The target is a DUF6894 domain-containing protein from Methylobacteriaceae.

Target sequence: MPRYFFDTHDGEFHRDDEGSEQADFEAARKEAMIFLPEVARWEIPKDGDHRSFSVFVRDESGAIVYTGTLTYSGLRLTSAG

Starting minibinder sequence: SNMSIDEAVDFMRELAAIRFTNKKEFRELARELIEKLEEEGGNPELIEKAKEALKAGDLSATFQYLAMLYMQFAARNQ

This is the structural model for those sequences.
């Protein structure tokens, strides 16, 4: 099975040195798509109104083959609007 | 030993953040959290499934069972 590497950014960059076997590119893409809401679920309530989370999927050649970003922005409204 | 809801959340935050990037630490923290949730009276079937997933190296399934156990724990301690 091909191996993919999921580098992440949650304010800091984190390299995936081990990687994970995935059936194909679409499987790797879905793992990345699951990761983003997963990490956001636990981070946003702890850390405030402005967060950005990214994943960079690399193949065995080292090429980035997929990227996803999830951004949250919250704002308290104190007047009609 | 009593675990607070904030401690459980901190475990879940860290586990989510490192699931891809530090699988060794993920396994260590997951094992620790499973033990703590078992001591807190977590559902025995969910505990067993989390242990089985972790032993099989299925970190995604491990995390999903821990999230279910967290929900039970949080509901009991509100």
């Amino acid at each position: 099975m091909p191996r993919y590497f999921f580098d992440t950014h949650d304010g800091e960059f984190h390299r995936d040195d081990e990687g994970s076997e995935q059936a194909d590119f679409e499987a790797a893409r879905k793992e990345a798509m699951i990761f983003l809401p997963e990490v956001a679920r636990w981070e946003i309530p702890k850390d405030g109104d402005h967060r950005s989370f990214s994943v960079f999927v690399r193949d065995e050649s080292g090429a980035i083959v997929y990227t996803g970003t999830l951004t949250y922005s919250g704002l308290r409204l104190t007047s009609a609007g | 030993s009593n675990m607070s809801i904030d401690e459980a959340v901190d475990f879940m935050r860290e586990l989510a953040a490192i699931r891809f990037t530090n699988k060794k630490e993920f396994r260590e923290l997951a094992r620790e959290l499973i033990e703590k949730l078992e001591e807190e009276g977590g559902n025995p079937e969910l505990i067993e499934k989390a242990k089985e997933a972790l032993k099989a190296g299925d970190l995604s399934a491990t995390f999903q069972y821990l999230a279910m156990l967290y929900m039970q724990f949080a509901a009991r301690n509100q």

All structures and outcomes here are predicted by a model, not measured by experiment.

Step 1. Binder Phe63, in helix 4, rests against target Glu38 and Trp42. What does changing Phe63 to Tyr do?

Result: The replacement is predicted to be tolerated, without gain, so the start remains the working design. Tyrosine still touches Glu38 and hydrogen-bonds to Trp42, perhaps an even trade for the earlier packing.

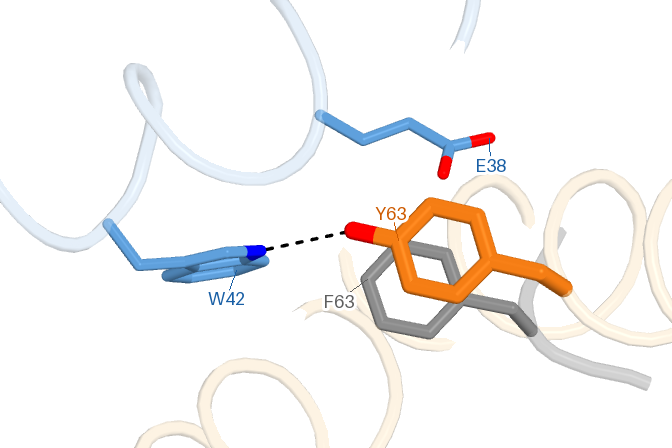
Phe63 to Tyr beside target Glu38 and Trp42, with the old side chain gray, the new one orange and target residues blue. Only one of the repeated predictions is pictured each time, with dashes for its possible hydrogen bonds; the text goes by what most predictions agree on, which may be fewer bonds.

Step 2. Binder Ser60, in helix 4, has no lasting target contact. How does Ser60 to Arg fare?

Result: Predicted affinity is much higher, and Arg60 enters the working design. It reaches target Glu31 and Ile34, forming a salt bridge with Glu31. Its length and positive charge probably both help.

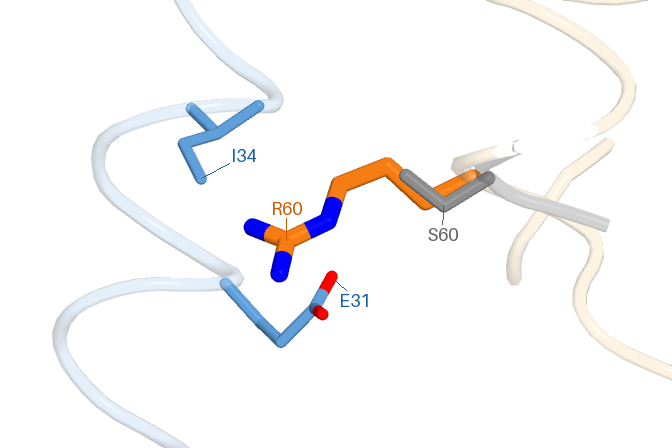
Ser60 to Arg, with target Glu31 and Ile34.

Step 3. Binder Phe63 still meets target Glu38 and Trp42. What follows from Phe63 to His?

Result: This is predicted to be severely damaging, and Phe63 stays. The binder cannot be placed reliably on the target, so no contacts are available to explain the loss.

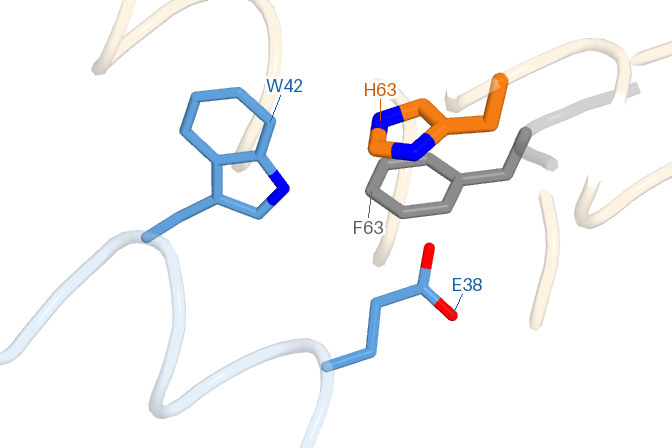
Phe63 to His, with target Glu38 and Trp42.

Step 4. In helix 2, binder Lys23 forms a salt bridge with target Asp16 and touches Glu18. Does Lys23 to Arg matter?

Result: Predicted affinity is about the same, so Lys23 remains. Arginine preserves both contacts and adds target Gly19, suggesting that either positive side chain suits this acidic loop.

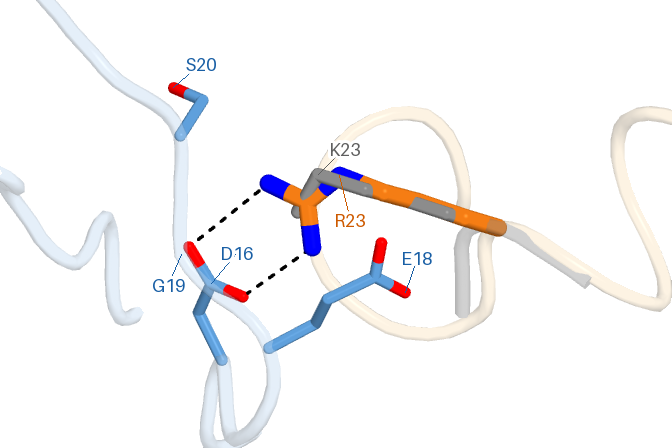
Lys23 to Arg near target Asp16, Glu18 and Gly19.

Step 5. Binder Val9, in helix 1, contacts target Trp42 and Lys46, while Phe63 contacts target Glu38 and Trp42. What happens with Val9 to Ala plus Phe63 to Leu?

Result: The pair is predicted to be advantageous, and both are carried forward. Ala9 only grazes Trp42, and Leu63 retains just Glu38. These reduced contacts do not explain the gain, and neither replacement can be credited alone.

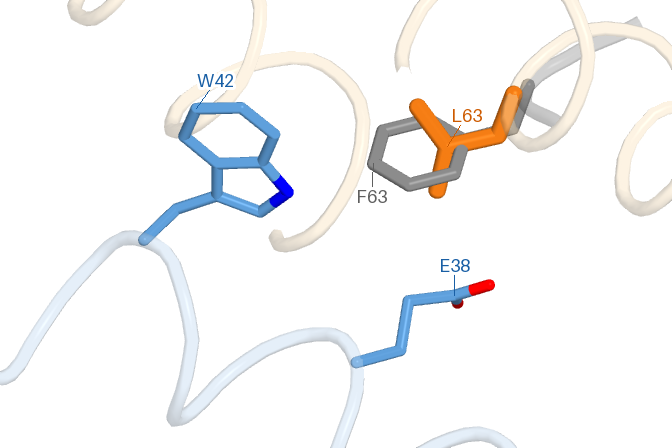
Phe63 to Leu, with target Glu38 and Trp42.

Step 6. Binder Phe20, in helix 1, nestles among target Phe6, Glu31 and Phe35. What is the effect of Phe20 to Val?

Result: Predicted affinity is much lower, and Phe20 is retained. Valine touches both target phenylalanines but misses Glu31. Binder Thr21 also loses target His14 and Arg15, while binder Lys23 trades its salt bridge to target Asp16 for a hydrogen bond to Ser20. The larger ring probably helps seat this whole region.

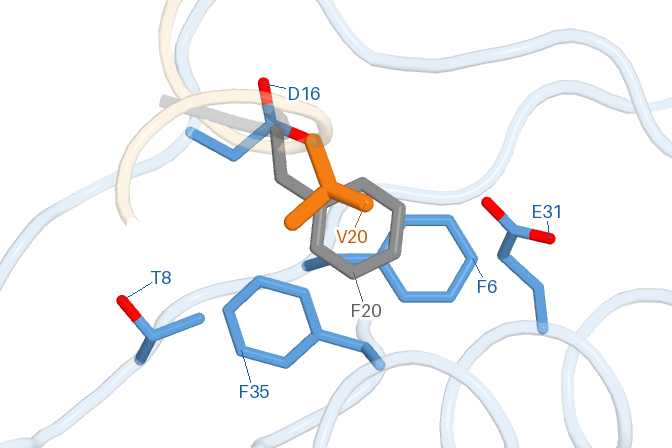
Phe20 to Val among target Phe6, Asp16, Glu31 and Phe35.

Step 7. In helix 1, binder Arg13 lies along target Trp42, Glu43 and the similarly charged Lys46, and Phe20 meets target Phe6, Glu31 and Phe35. How do Arg13 to Phe and Phe20 to Gln fare together?

Result: They are predicted to be strongly damaging and are dropped. No reliable bound arrangement emerges. Polar glutamine may suit the aromatic patch poorly, but the loss of arginine could also contribute.

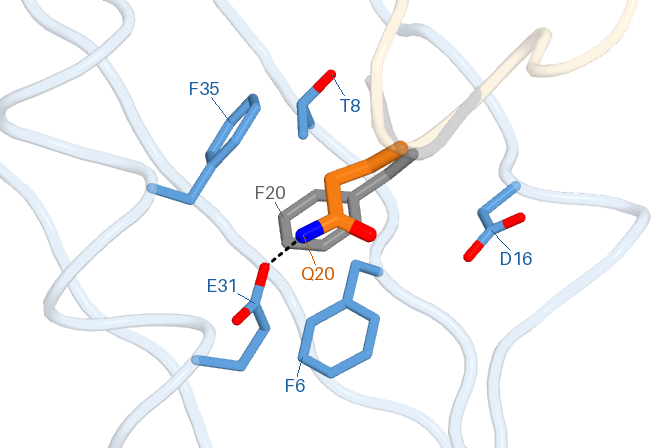
Phe20 to Gln among target Phe6, Glu31 and Phe35.

Step 8. Binder Ala9 grazes target Trp42, and Leu63 touches target Glu38. What comes of Ala9 to Glu with Leu63 to Phe?

Result: Predicted affinity is lower, leaving the working design unchanged. Glu9 forms a salt bridge with target Lys46, and Phe63 meets both Glu38 and Trp42. The added contacts do not account for the decline.

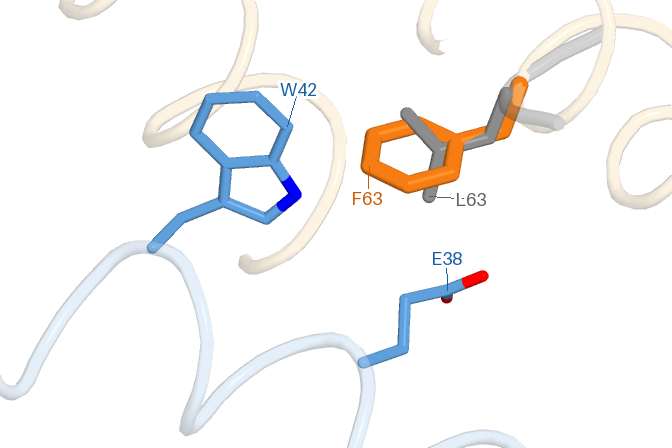
Leu63 to Phe, with target Glu38 and Trp42.

Step 9. Binder Phe20 sits against target Phe6, Glu31 and Phe35, and Tyr70, in helix 4, against target Trp42. What do Phe20 to Tyr and Tyr70 to Phe do?

Result: The combination is predicted to be very damaging, and neither is kept. The modelled complex is uncertain. A hydroxyl may be hard to accommodate at position 20, though removing one at position 70 could matter too.

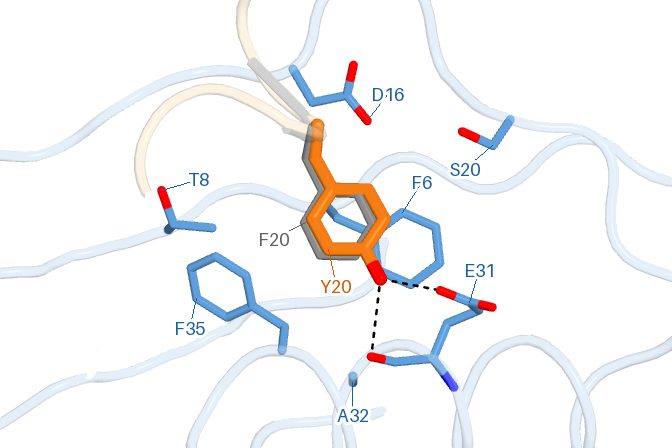
Phe20 to Tyr among target Phe6, Glu31, Ala32 and Phe35.

Step 10. Binder Ala17, in helix 1, lightly brushes target Val39 and Glu43. How does Ala17 to Met compare?

Result: Ala17 stays, because predicted affinity is lower with methionine. The longer side chain leans on Glu43, plausibly crowding a charged group without offering a polar partner.

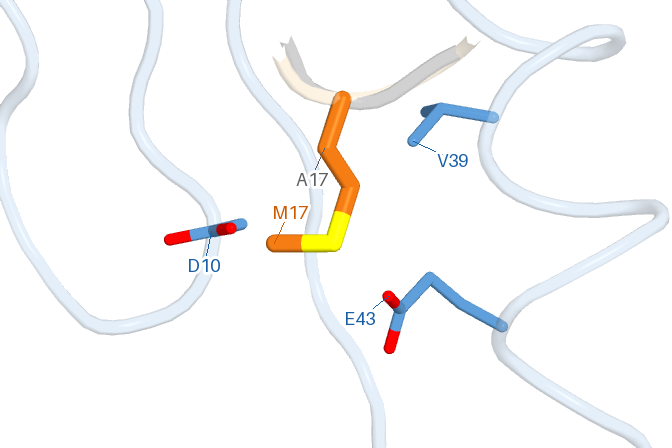
Ala17 to Met near target Asp10, Val39 and Glu43.

Step 11. In helix 4, binder Leu63 touches target Glu38, and Ala67 just reaches target Trp42. What follows from Leu63 to His with Ala67 to Glu?

Result: Predicted affinity is higher, and both join the working design. His63 lies against Glu38 and hydrogen-bonds to it, while Glu67 rests on Trp42 and forms a salt bridge with target Arg41. These polar pairings may explain the gain jointly. Given step 3, histidine's value appears to depend on the surrounding sequence.

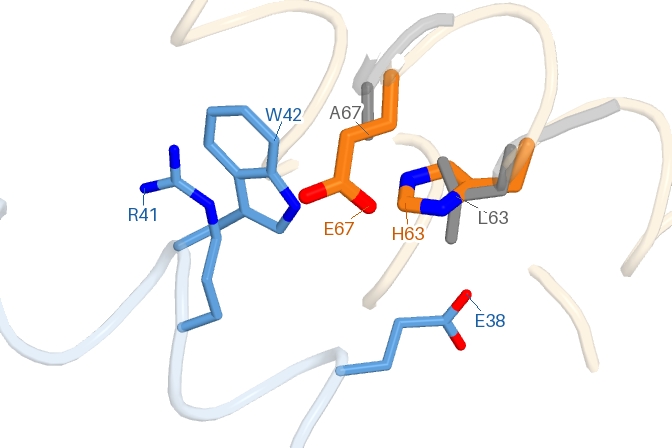
Leu63 to His and Ala67 to Glu, with target Glu38, Arg41 and Trp42.

Step 12. Binder Arg60 pairs with target Glu31 and touches Ile34, while binder Glu67 pairs with target Arg41 and touches Trp42. What about Arg60 to Lys plus Glu67 to Tyr?

Result: Predicted affinity is far lower, so both are discarded. Lys60 keeps the Glu31 salt bridge but loses Ile34, and Tyr67 keeps Trp42 but loses the Arg41 salt bridge. Either loss, or both, could be responsible.

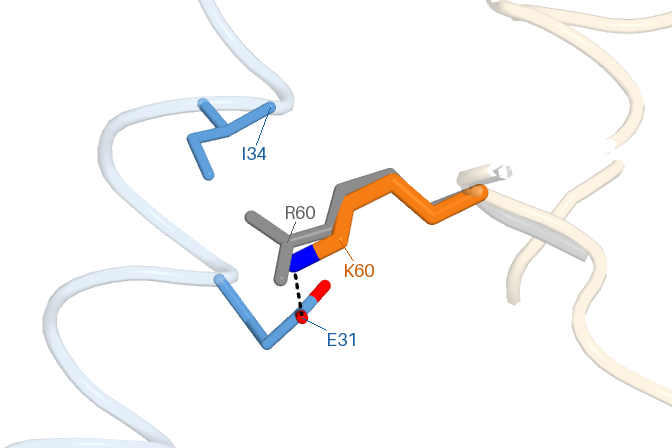
Arg60 to Lys, with target Glu31 and Ile34.

Step 13. Binder Met12, in helix 1, lies against target Trp42. What does Met12 to Glu do?

Result: The replacement is predicted to be damaging, and Met12 remains. Glu12 still touches Trp42, but binder Glu67, while gaining a hydrogen bond to that ring, loses its salt bridge to target Arg41 and sits near Glu38. Extra negative charge probably disturbs this patch.

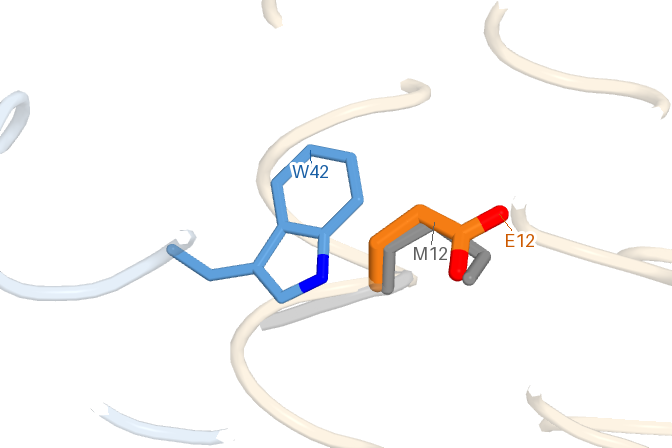
Met12 to Glu beside target Trp42.

Step 14. Binder Ala16, in helix 1, contacts target Glu38. How does Ala16 to Tyr fare?

Result: Tyrosine is predicted to be severely damaging and is not adopted. The binder has no dependable placement, possibly because a bulky ring cannot fit where a methyl group already meets the target.

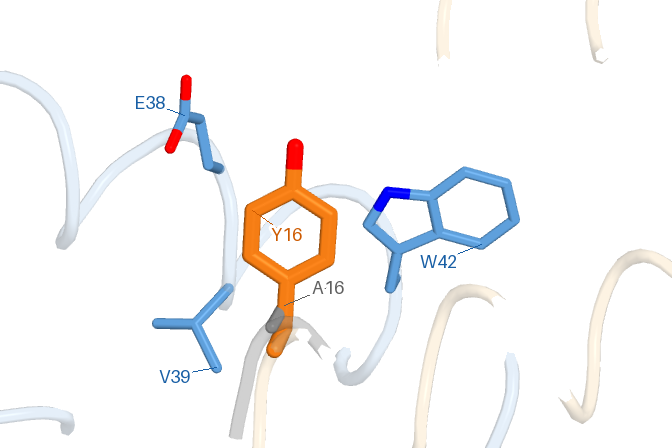
Ala16 to Tyr near target Glu38, Val39 and Trp42.

Step 15. Binder Met71, in helix 4, makes only glancing contact with target Arg41. What is the effect of Met71 to Asp?

Result: Aspartate is predicted to be advantageous and enters the working design. It forms a salt bridge with Arg41, the likely source of the gain. Meanwhile, binder Ala16 gains contact with target Val39, Glu67 hydrogen-bonds to target Trp42, and His63 loses its hydrogen bond to target Glu38.

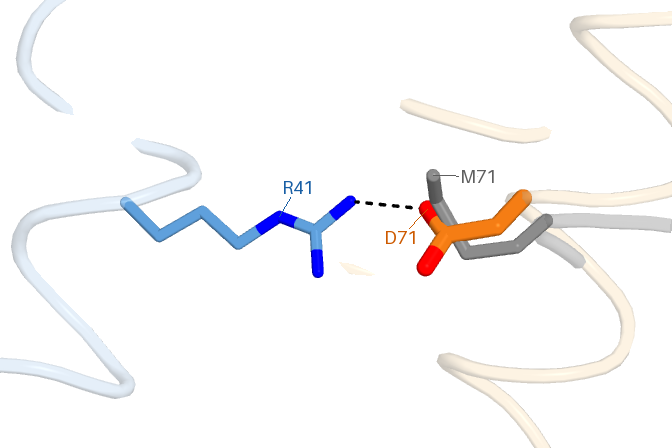
Met71 to Asp beside target Arg41.

Step 16. In helix 1, binder Asp10 forms a salt bridge with target Lys46, and Ala17 skims target Val39 and Glu43. What happens with Asp10 to Glu and Ala17 to Asn?

Result: Predicted affinity is essentially unchanged, and neither is carried forward. Glu10 preserves the salt bridge, and Asn17 hydrogen-bonds to Glu43, perhaps merely replacing a bond to water.

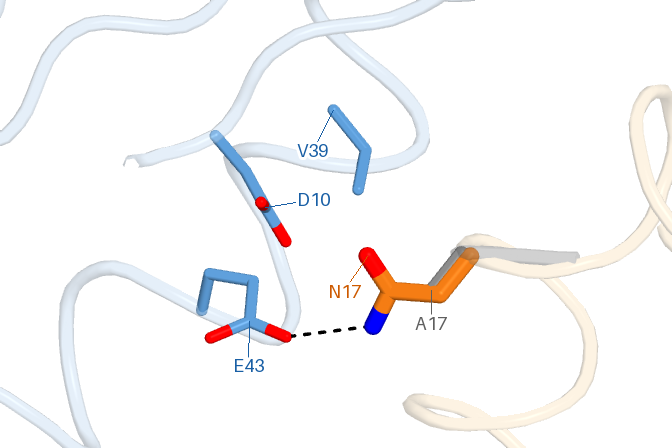
Ala17 to Asn near target Asp10, Val39 and Glu43.

Step 17. Binder Arg13 touches target Trp42, Glu43 and Lys46, with a salt bridge to Glu43, while binder Ala17 skims target Val39 and Glu43. What comes of Arg13 to Asn with Ala17 to Arg?

Result: The pair is predicted to be tolerated but no better, so the working design stands. Asn13 keeps the same neighbours and hydrogen-bonds to Glu43. Arg17 forms salt bridges with target Asp10 and Glu43, so the relocated charge may compensate.

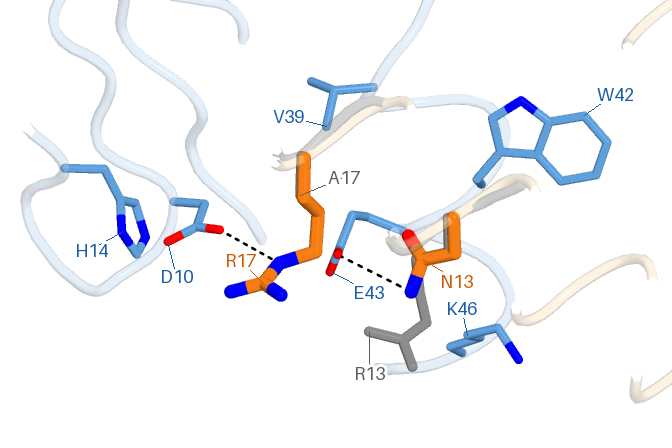
Arg13 to Asn and Ala17 to Arg, with target Asp10, Trp42, Glu43 and Lys46.

The best design overall carries Val9 to Ala, Ser60 to Arg, Phe63 to His, Ala67 to Glu and Met71 to Asp. Its predicted affinity is much higher than the start's, and its interface is modelled with confidence.

Final sequence: SNMSIDEAADFMRELAAIRFTNKKEFRELARELIEKLEEEGGNPELIEKAKEALKAGDLRATHQYLEMLYDQFAARNQ

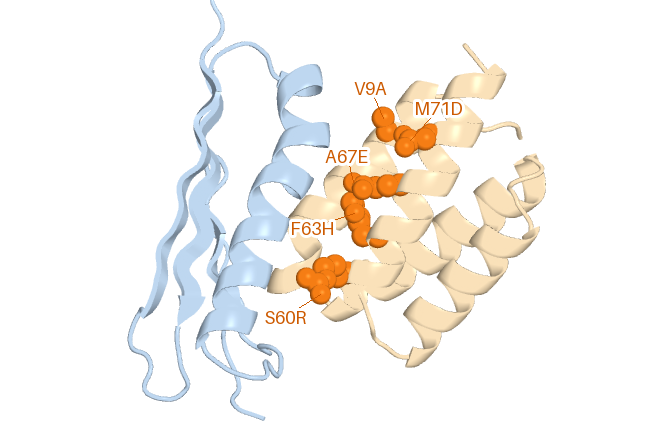
The final complex, with the target pale blue, the binder pale orange and side chains that differ from the start as orange spheres.

The predictions favor a binder that covers the target's aromatic residues and complements the charges around them. In helix 1, that means phenylalanine at 20 against target Phe6 and Phe35, a small residue at 16, and nonpolar Met12 against target Trp42, which binder Ala9 and Tyr70 also touch. Positive binder side chains face the target's acids: Arg60 at Glu31, Arg19 at Glu31 and Glu38, lysine or arginine at 23 by Asp16, and arginine at 13 or 17 by Glu43. Acidic binder residues at 71 and 10 meet target Arg41 and Lys46, and binder His63 is favored in company with Glu67.

The predictions argue against shrinking binder position 20, adding a bulky ring at 16, or placing an acid at 12 or methionine at 17. Glutamine or tyrosine at 20, lysine at 60 and tyrosine at 67 also warrant caution, though each appears only alongside another replacement.